The target is a bacterial type II toxin-antitoxin system mRNA interferase toxin of the RelE/StbE family.

Target sequence: MWNRKKNISEIINQINNQSKPYQLGKTNYFLRNSNKLLHKNIRQSVLVSTLYLLVNNPNEPSLYTHKLSFRDHISSKINKKYRLIWYYSKKTPKTIILIDIGNHDNVY

Starting nanobody, numbered sequentially rather than by an antibody scheme: EVKLVESGGGLVQPGGSLRLSCAASGSISDFYAVGWYRQTPGKQRDLVADIFVDDDTKYGDSVKGRFTISRDNTKNTVYLQMNSLKPEDTAVYYCYGYRFFKRKYWGQGTQVTVSS

Co-folded model of the target and the binder:
């Protein structure tokens, strides 16, 4: 049930309670940066849809997932303006560690 | 707008030590990585040291074991302790900060000269 406003940790916990191929981990850096954007620049439904696709298949074509040259981090599309930065956990199998979220236009 | 200001450069004899400081006008915890590059005339900037938001570090091969990067988030300052200095360490040292989705932020540079 996604029809009430949730914070980032609640969203992650609810996605992790579902039976999906991957689980999400997060960093304090991600929580701080994503909190600035959720319910302001990024609607909850859009972020939830993105994370749902990601834990089901990180290579889902609509995510436009690609590796970055910096520390082997990976970028996936949220919408026209925003992207998600993450990496595969080396410590925990089938775990996606969320690092950052931000406006794609500022990068290029 | 965050500004980065280096200090602590100067003239030192071979085998000596220096400590560089980089003060940020904003919070350095907003950077995913902060660190130091150096440049000699006519060459590209070379990595000296990085420190990441998770305190992981990376060093250039020529300084590993001699230089140590650290930070103090409460003082918004990044430090580079340089020990066992050699003439080839002579360069302008630049502090930098990195964010995903933003340009790199560079300081003005501070000169380090290692000469007898």

All structures and effects on binding are a model's predictions, not measurements.

## Candidate 1

Carrying Phe101→Tyr + Lys102→Gln, the modelled complex appears far less stable than the starting one. In CDR3, Phe101 lies against target Arg83, Ile85, Val107 and Asp100 through Gly102, while Lys102 only grazes target Asn106. The candidate has no reliable placement. An added hydroxyl may suit this partly hydrophobic site poorly, but neither swap is tested alone.

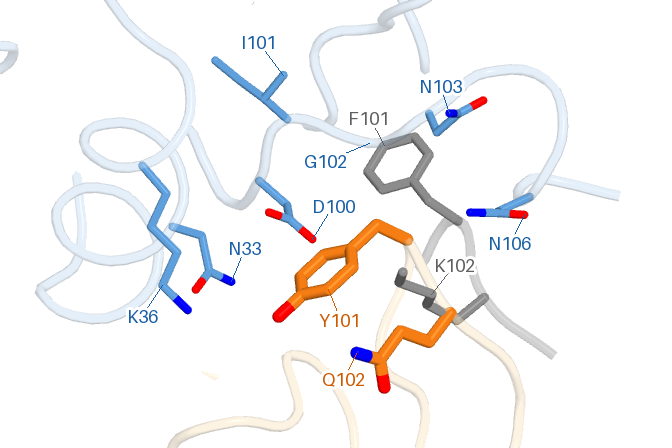
Phe101→Tyr + Lys102→Gln near target Asp100 through Asn103 and Asn106, with old side chains gray, new ones orange and target residues blue. Each close-up shows one of several predicted models, with close polar atoms joined by dashes; the text goes by what most predictions agree on, which may be fewer bonds.

## Candidate 2

Swapping in Asp54→Ala + Tyr98→Leu is predicted to leave a much weaker binder. Asp54 in CDR2 merely brushes target Arg71, whereas Tyr98 in CDR3 rests on target Phe70. No dependable pose emerges, perhaps because leucine cannot reproduce the ring-to-ring packing.

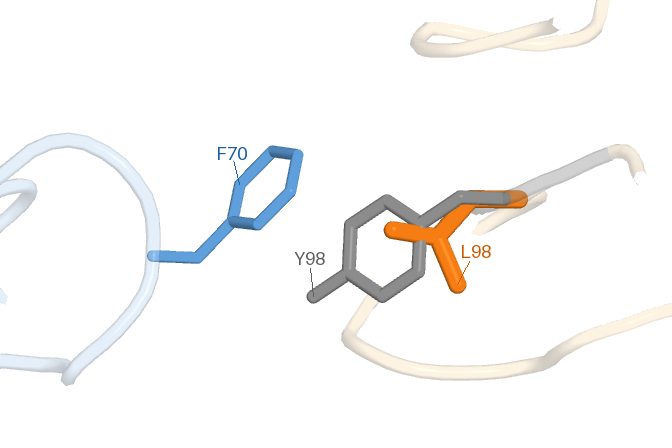
Tyr98→Leu beside target Phe70, overlaid on the earlier pose.

## Candidate 3

With Ser29→Leu + Thr57→Ile + Tyr98→Phe, the nanobody ends up a stronger predicted binder and becomes the current lead. Phe98 keeps a ring against target Phe70, so the hydroxyl seems dispensable. In CDR1, position 29 trades a backbone hydrogen bond to target Arg32 for light contact with it and target Tyr29. Position 57 in CDR2 makes no lasting contact in either form. These contacts do not explain the gain.

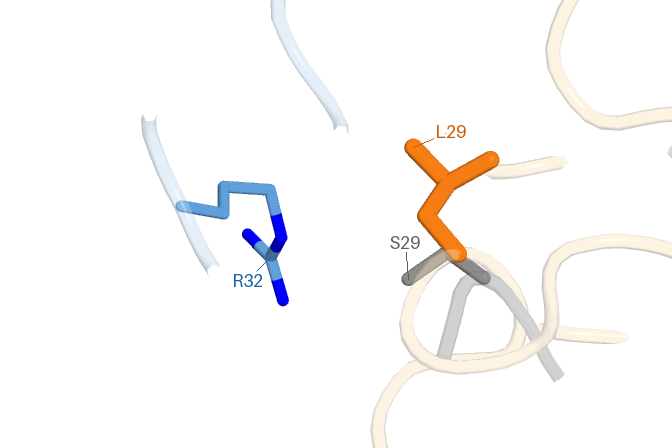
Ser29→Leu beside target Arg32.

## Candidate 4

The Asp30→Glu + Tyr32→Gln + Phe101→Val mutant should bind far less avidly than the current lead. In the lead's CDR1, Asp30 forms a salt bridge with target Arg32, and Tyr32 packs against target Tyr29, Phe70, His73 and Ile99, hydrogen-bonding to His73. The mutant cannot be placed with confidence, plausibly because it gives up well-packed rings at both 32 and 101.

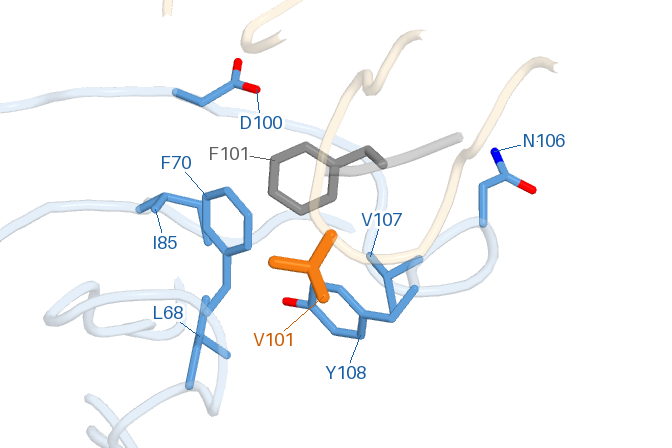
Phe101→Val near target Ile85, Asp100 and Val107, overlaid on the earlier pose.

## Candidate 5

With Phe52→Tyr + Phe98→Met, the predicted complex looks much less stable than the current lead's. Both original rings meet target Phe70, and Phe52, in CDR2, also lies along target Arg71. The new pose is uncertain; either the extra hydroxyl or the flexible methionine could disturb this cluster.

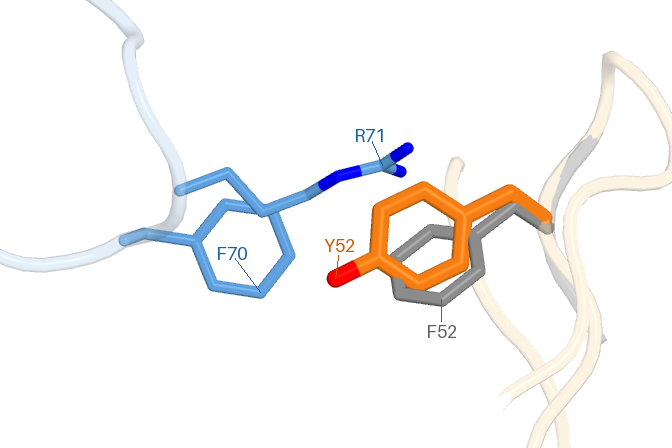
Phe52→Tyr beside target Phe70 and Arg71, overlaid on the earlier pose.

## Candidate 6

Introducing Phe31→Leu + Arg99→Lys should leave an about equally good binder. Positions 31 in CDR1 and 99 in CDR3 only skim target Tyr29 before and after, which may explain their tolerance. The binder's Asp30 loses its salt bridge and Tyr32 a backbone hydrogen bond, at no evident net cost. The lead is retained.

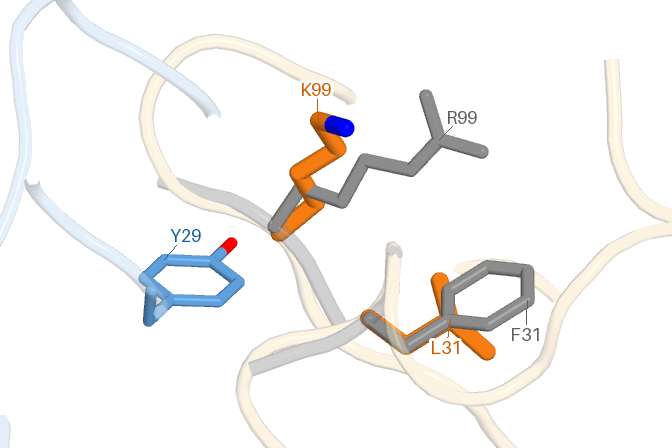
Phe31→Leu + Arg99→Lys near target Tyr29.

## Candidate 7

Swap in Phe52→Glu + Phe98→Trp and predicted binding ends up far weaker, with no trustworthy pose. Glutamate might seem a partner for target Arg71, but it removes hydrophobic surface from target Phe70, where the larger tryptophan may also fit badly.

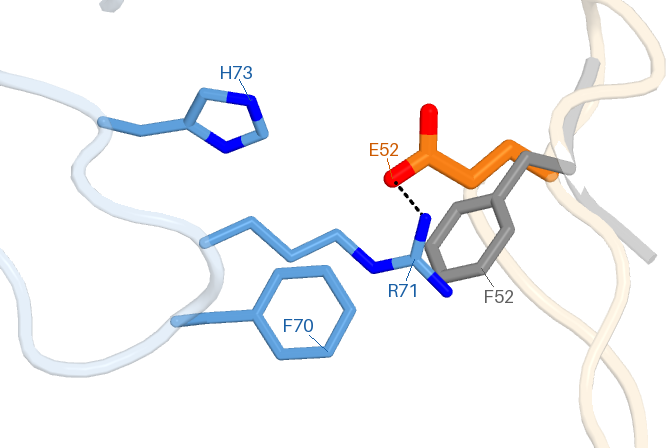
Phe52→Glu near target Phe70, Arg71 and His73.

## Candidate 8

The Val53→Phe + Arg99→Leu mutant is expected to bind much less avidly than the current lead. Val53 in CDR2 sits against target Tyr29, which Arg99 only grazes. The model finds no convincing arrangement. Crowding by the new ring is one possible cause.

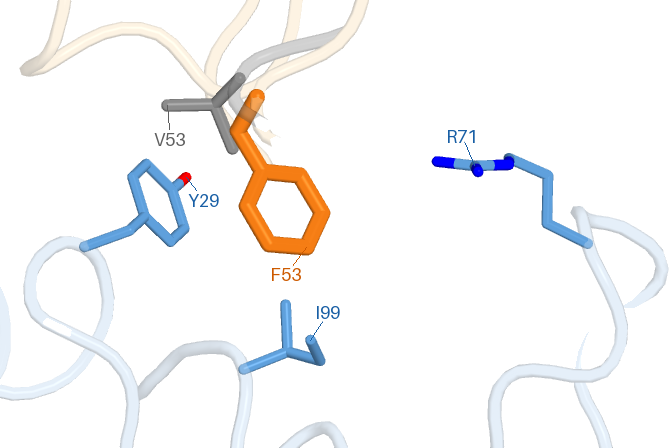
Val53→Phe near target Tyr29, Arg71 and Ile99.

## Candidate 9

Carrying Asp54→Trp + Phe101→Leu, the computed complex appears far less stable than the current lead's, and its geometry is unresolved. Tryptophan adds bulk where aspartate scarcely reaches target Arg71, while leucine may underfill the site around target Ile85.

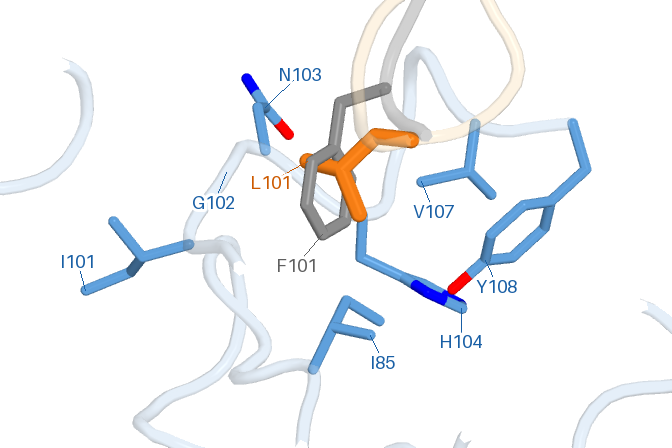
Phe101→Leu near target Ile85, Ile101 and Val107, overlaid on the earlier pose.

## Candidate 10

Swapping in Phe52→Leu + Arg103→Gly yields a stronger predicted binder, which becomes the current lead. Leu52 preserves the packing on target Phe70 and Arg71, while Gly103 in CDR3 gives up a slight contact with target Asn106. The binder's Asp50 gains a salt bridge to target Arg71, and its Phe100 a backbone hydrogen bond with target Tyr108. Smaller side chains may let the loops settle closer, though the credit cannot be divided.

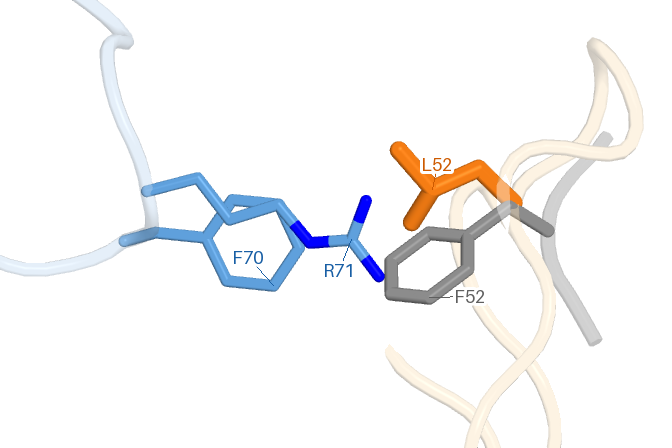
Phe52→Leu against target Phe70 and Arg71.

## Candidate 11

With Asp30→Leu + Tyr32→Asp + Lys58→His, the nanobody ends up a much weaker binder in the model. Leu30 keeps a backbone hydrogen bond to target Tyr29 but cannot form the salt bridge. Asp32 hydrogen-bonds to target Tyr29, yet abandons target Phe70, His73 and Ile99 and approaches target Asp100. Lost packing and charge repulsion are likely contributors. Position 58 in CDR2 stays in marginal contact with target Arg71.

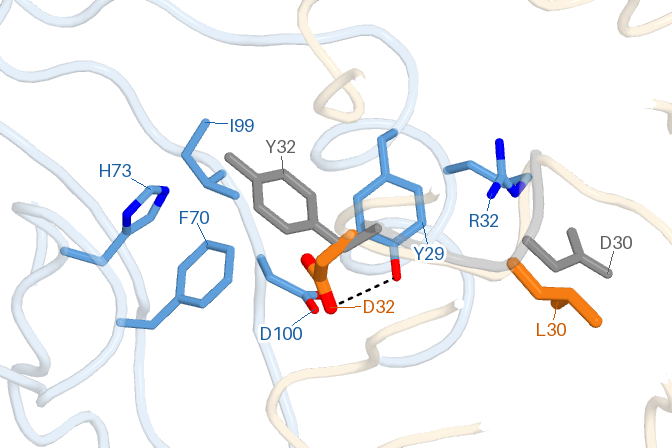
Tyr32→Asp + Asp30→Leu near target Tyr29, Arg32, His73 and Asp100.

## Candidate 12

The Asp54→Leu + Phe98→Tyr + Phe101→Leu mutant should bind far less avidly than the current lead. Leu54 packs on target Thr27, and Tyr98 leaves target Phe70 to hydrogen-bond with the backbone of target Asn106. Leu101 shifts from target Ile85 toward Leu37 and Tyr82, while the binder's Phe100 loses target Leu68, Phe70 and His73. CDR3 seems displaced, and its new contacts apparently compensate poorly.

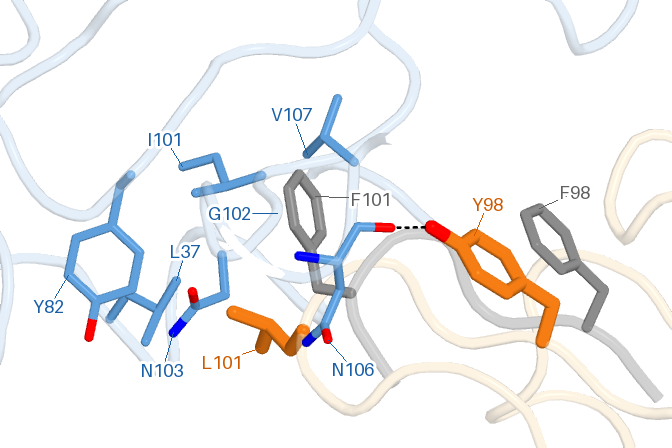
Phe101→Leu + Phe98→Tyr near target Leu37, Tyr82 and Asn106.

## Candidate 13

Carrying Asp56→Glu + Phe100→Tyr, the predicted complex appears less stable than the current lead's. Glu56 in CDR2 keeps aspartate's salt bridge to target Arg71. Tyr100 in CDR3 hydrogen-bonds to target His73 but loses packing on that residue and on target Phe70 and Ile99, along with the backbone bond to target Tyr108. The binder's Tyr32 no longer bonds to target His73, suggesting that the new hydroxyl competes with it.

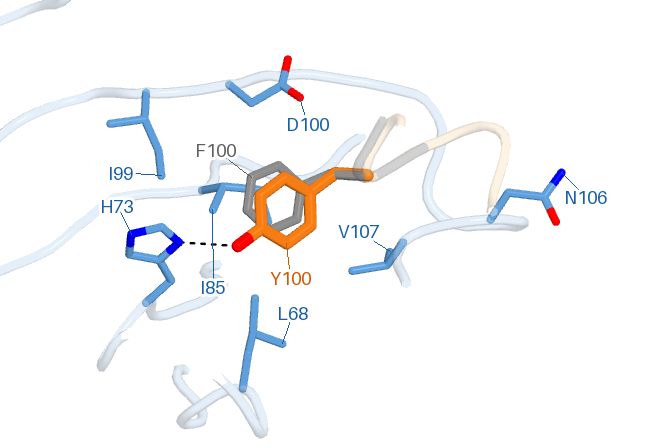
Phe100→Tyr among target Leu68, His73, Ile85 and Asp100.

## Candidate 14

Introducing Leu29→Asp + Phe100→Val is expected to leave a far weaker binder, and no credible pose results. Leu29 holds target Arg32 through its backbone in the current lead, whereas Phe100 spans target Leu68, Phe70, His73, Ile85, Ile99 and Asp100. Valine is probably too small for that surface.

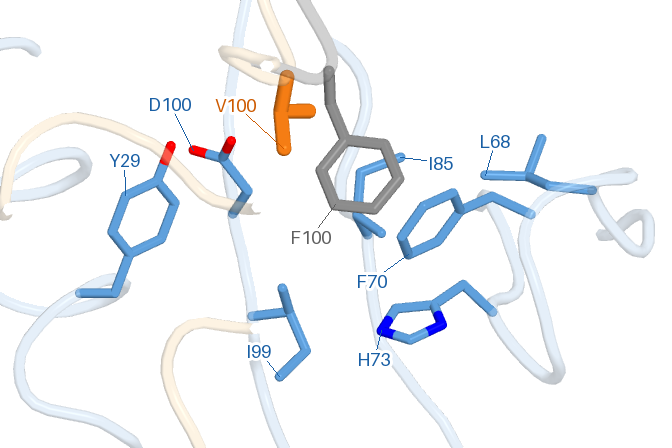
Phe100→Val near target Leu68, Phe70, His73 and Ile85, overlaid on the earlier pose.

## Candidate 15

Swap in Phe31→Trp + Leu52→Arg + Arg99→Gln and predicted binding stays about level with the current lead, which is kept. Positions 31 and 99 remain peripheral to target Tyr29. Arg52 still packs on target Phe70 and Arg71, presumably through its aliphatic stem, and its new hydrogen bond to target Tyr87 may offset repulsion from target Arg71.

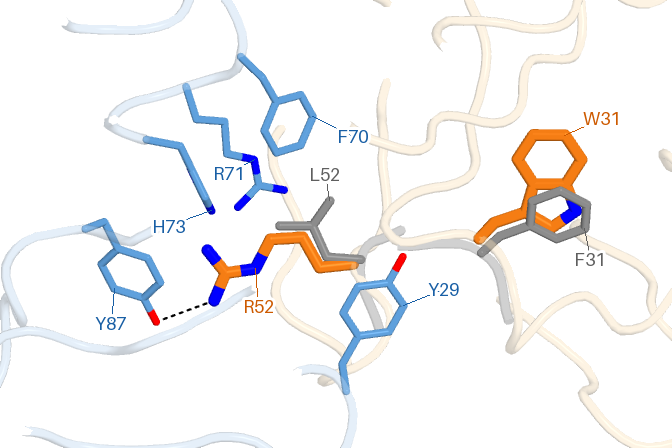
Leu52→Arg + Phe31→Trp near target Tyr29, Phe70, Arg71 and Tyr87.

## Candidate 16

The Phe31→Leu + Asp54→Thr mutant should bind more avidly and becomes the current lead. Leu31 still only brushes target Tyr29. Thr54 lightly touches target Thr27 and Ile99 as well as Tyr87, which aspartate already reached. A small neutral residue may suit these neighbours better, but the contacts explain little, especially as the binder's Asp30 and Phe100 lose backbone hydrogen bonds.

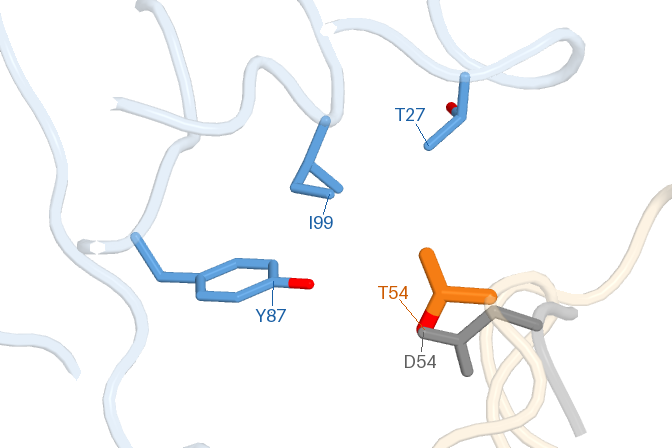
Asp54→Thr near target Thr27, Tyr87 and Ile99.

## Candidate 17

With Asp50→Ser + Val53→Leu + Lys102→Phe, the modelled complex looks much less stable than the current lead's. Ser50 in CDR2 reduces the salt bridge with target Arg71 to a hydrogen bond. Leu53 still packs on target Tyr29, and Phe102 hardly engages target Asn106 and Val107. The lost charge pairing is the most visible suspect, though it is not isolated.

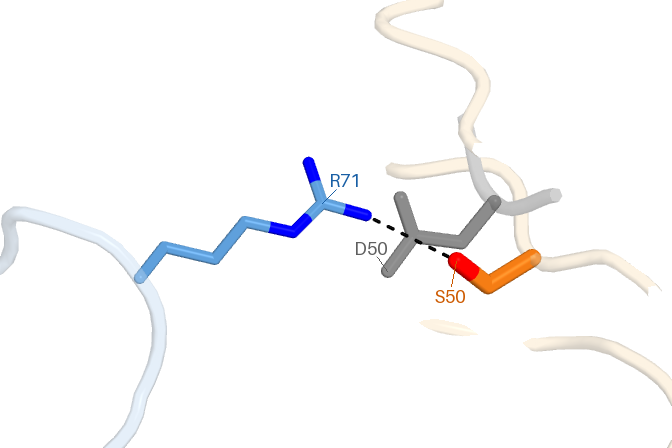
Asp50→Ser beside target Arg71.

## Candidate 18

Swapping in Phe101→Leu + Lys102→Ile is predicted to leave a far weaker binder. Both new residues make backbone hydrogen bonds to target Asn106, but Leu101 again leaves target Ile85 for Leu37 and Tyr82. The binder's Phe100 loses target Leu68 and Ile99, and its Ala33 loses target Phe70. The recurring shift suggests that the ring at 101 holds CDR3 in place.

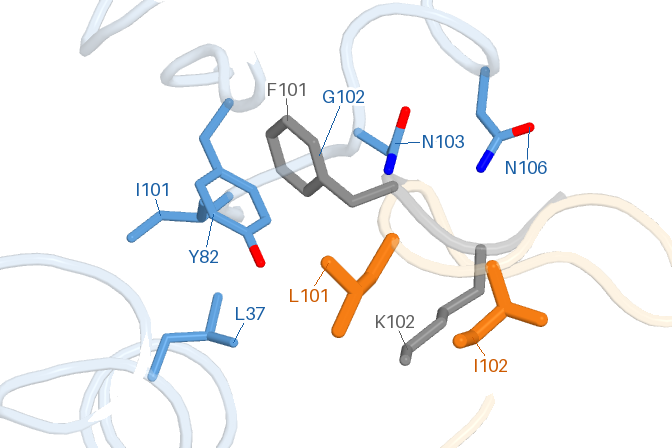
Phe101→Leu + Lys102→Ile near target Leu37, Tyr82 and Asn106, with the old binder overlaid on the new pose.

## Candidate 19

With Asp30→Asn + Thr54→Asp + Lys58→Ala, the nanobody ends up a weaker predicted binder than the current lead. Neutral Asn30 loses the salt bridge to target Arg32, Asp54 grazes only target Tyr87, and Ala58 gives up lysine's packing along target Arg71. Each loss could contribute.

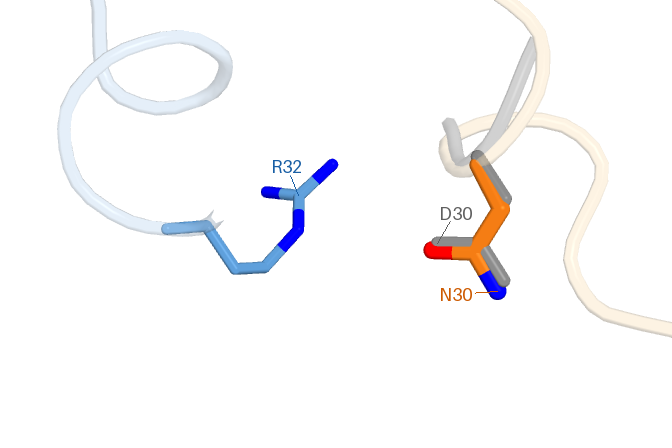
Asp30→Asn beside target Arg32.

## The final design

Candidate 16 is the best overall, carrying Ser29→Leu + Phe31→Leu + Phe52→Leu + Asp54→Thr + Thr57→Ile + Tyr98→Phe + Arg103→Gly. It is predicted to bind far better than the starting nanobody, although confidence in its interface is only moderate.

Final sequence: EVKLVESGGGLVQPGGSLRLSCAASGSILDLYAVGWYRQTPGKQRDLVADILVTDDIKYGDSVKGRFTISRDNTKNTVYLQMNSLKPEDTAVYYCYGFRFFKGKYWGQGTQVTVSS

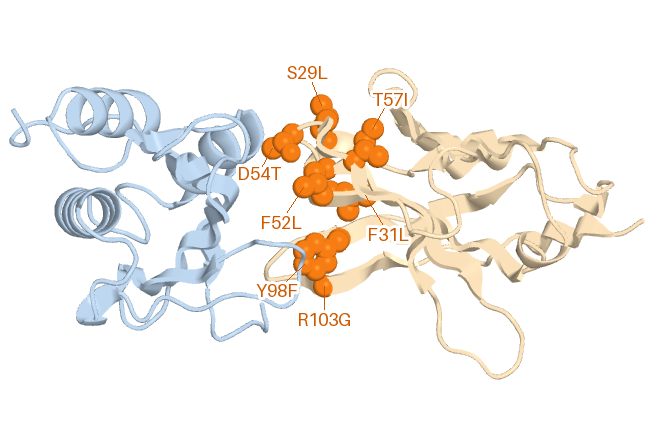
The final complex, with the target pale blue, the binder pale orange and side chains that differ from the start as orange spheres.

The predictions favor an aromatic core on the binder: Tyr32 against target Tyr29, Phe70, His73 and Ile99; Phe98 on target Phe70; Phe100 across target Leu68, Phe70 and Ile85; and Phe101 beside target Ile85 and Ile101. Around it, they favor Leu52 against target Phe70 and Arg71, compact Val53 on target Tyr29, Lys58 along target Arg71, and small, neutral Thr54. Binder Asp30 and Asp50 supply negative charge for target Arg32 and Arg71, respectively. Binder positions 31 and 99 tolerate some variety.

The predictions disfavor removing the core rings, adding hydroxyls at binder positions 100 or 101, placing an acid near target Asp100, and neutralizing Asp50. Because every candidate combines swaps, these preferences remain inferences.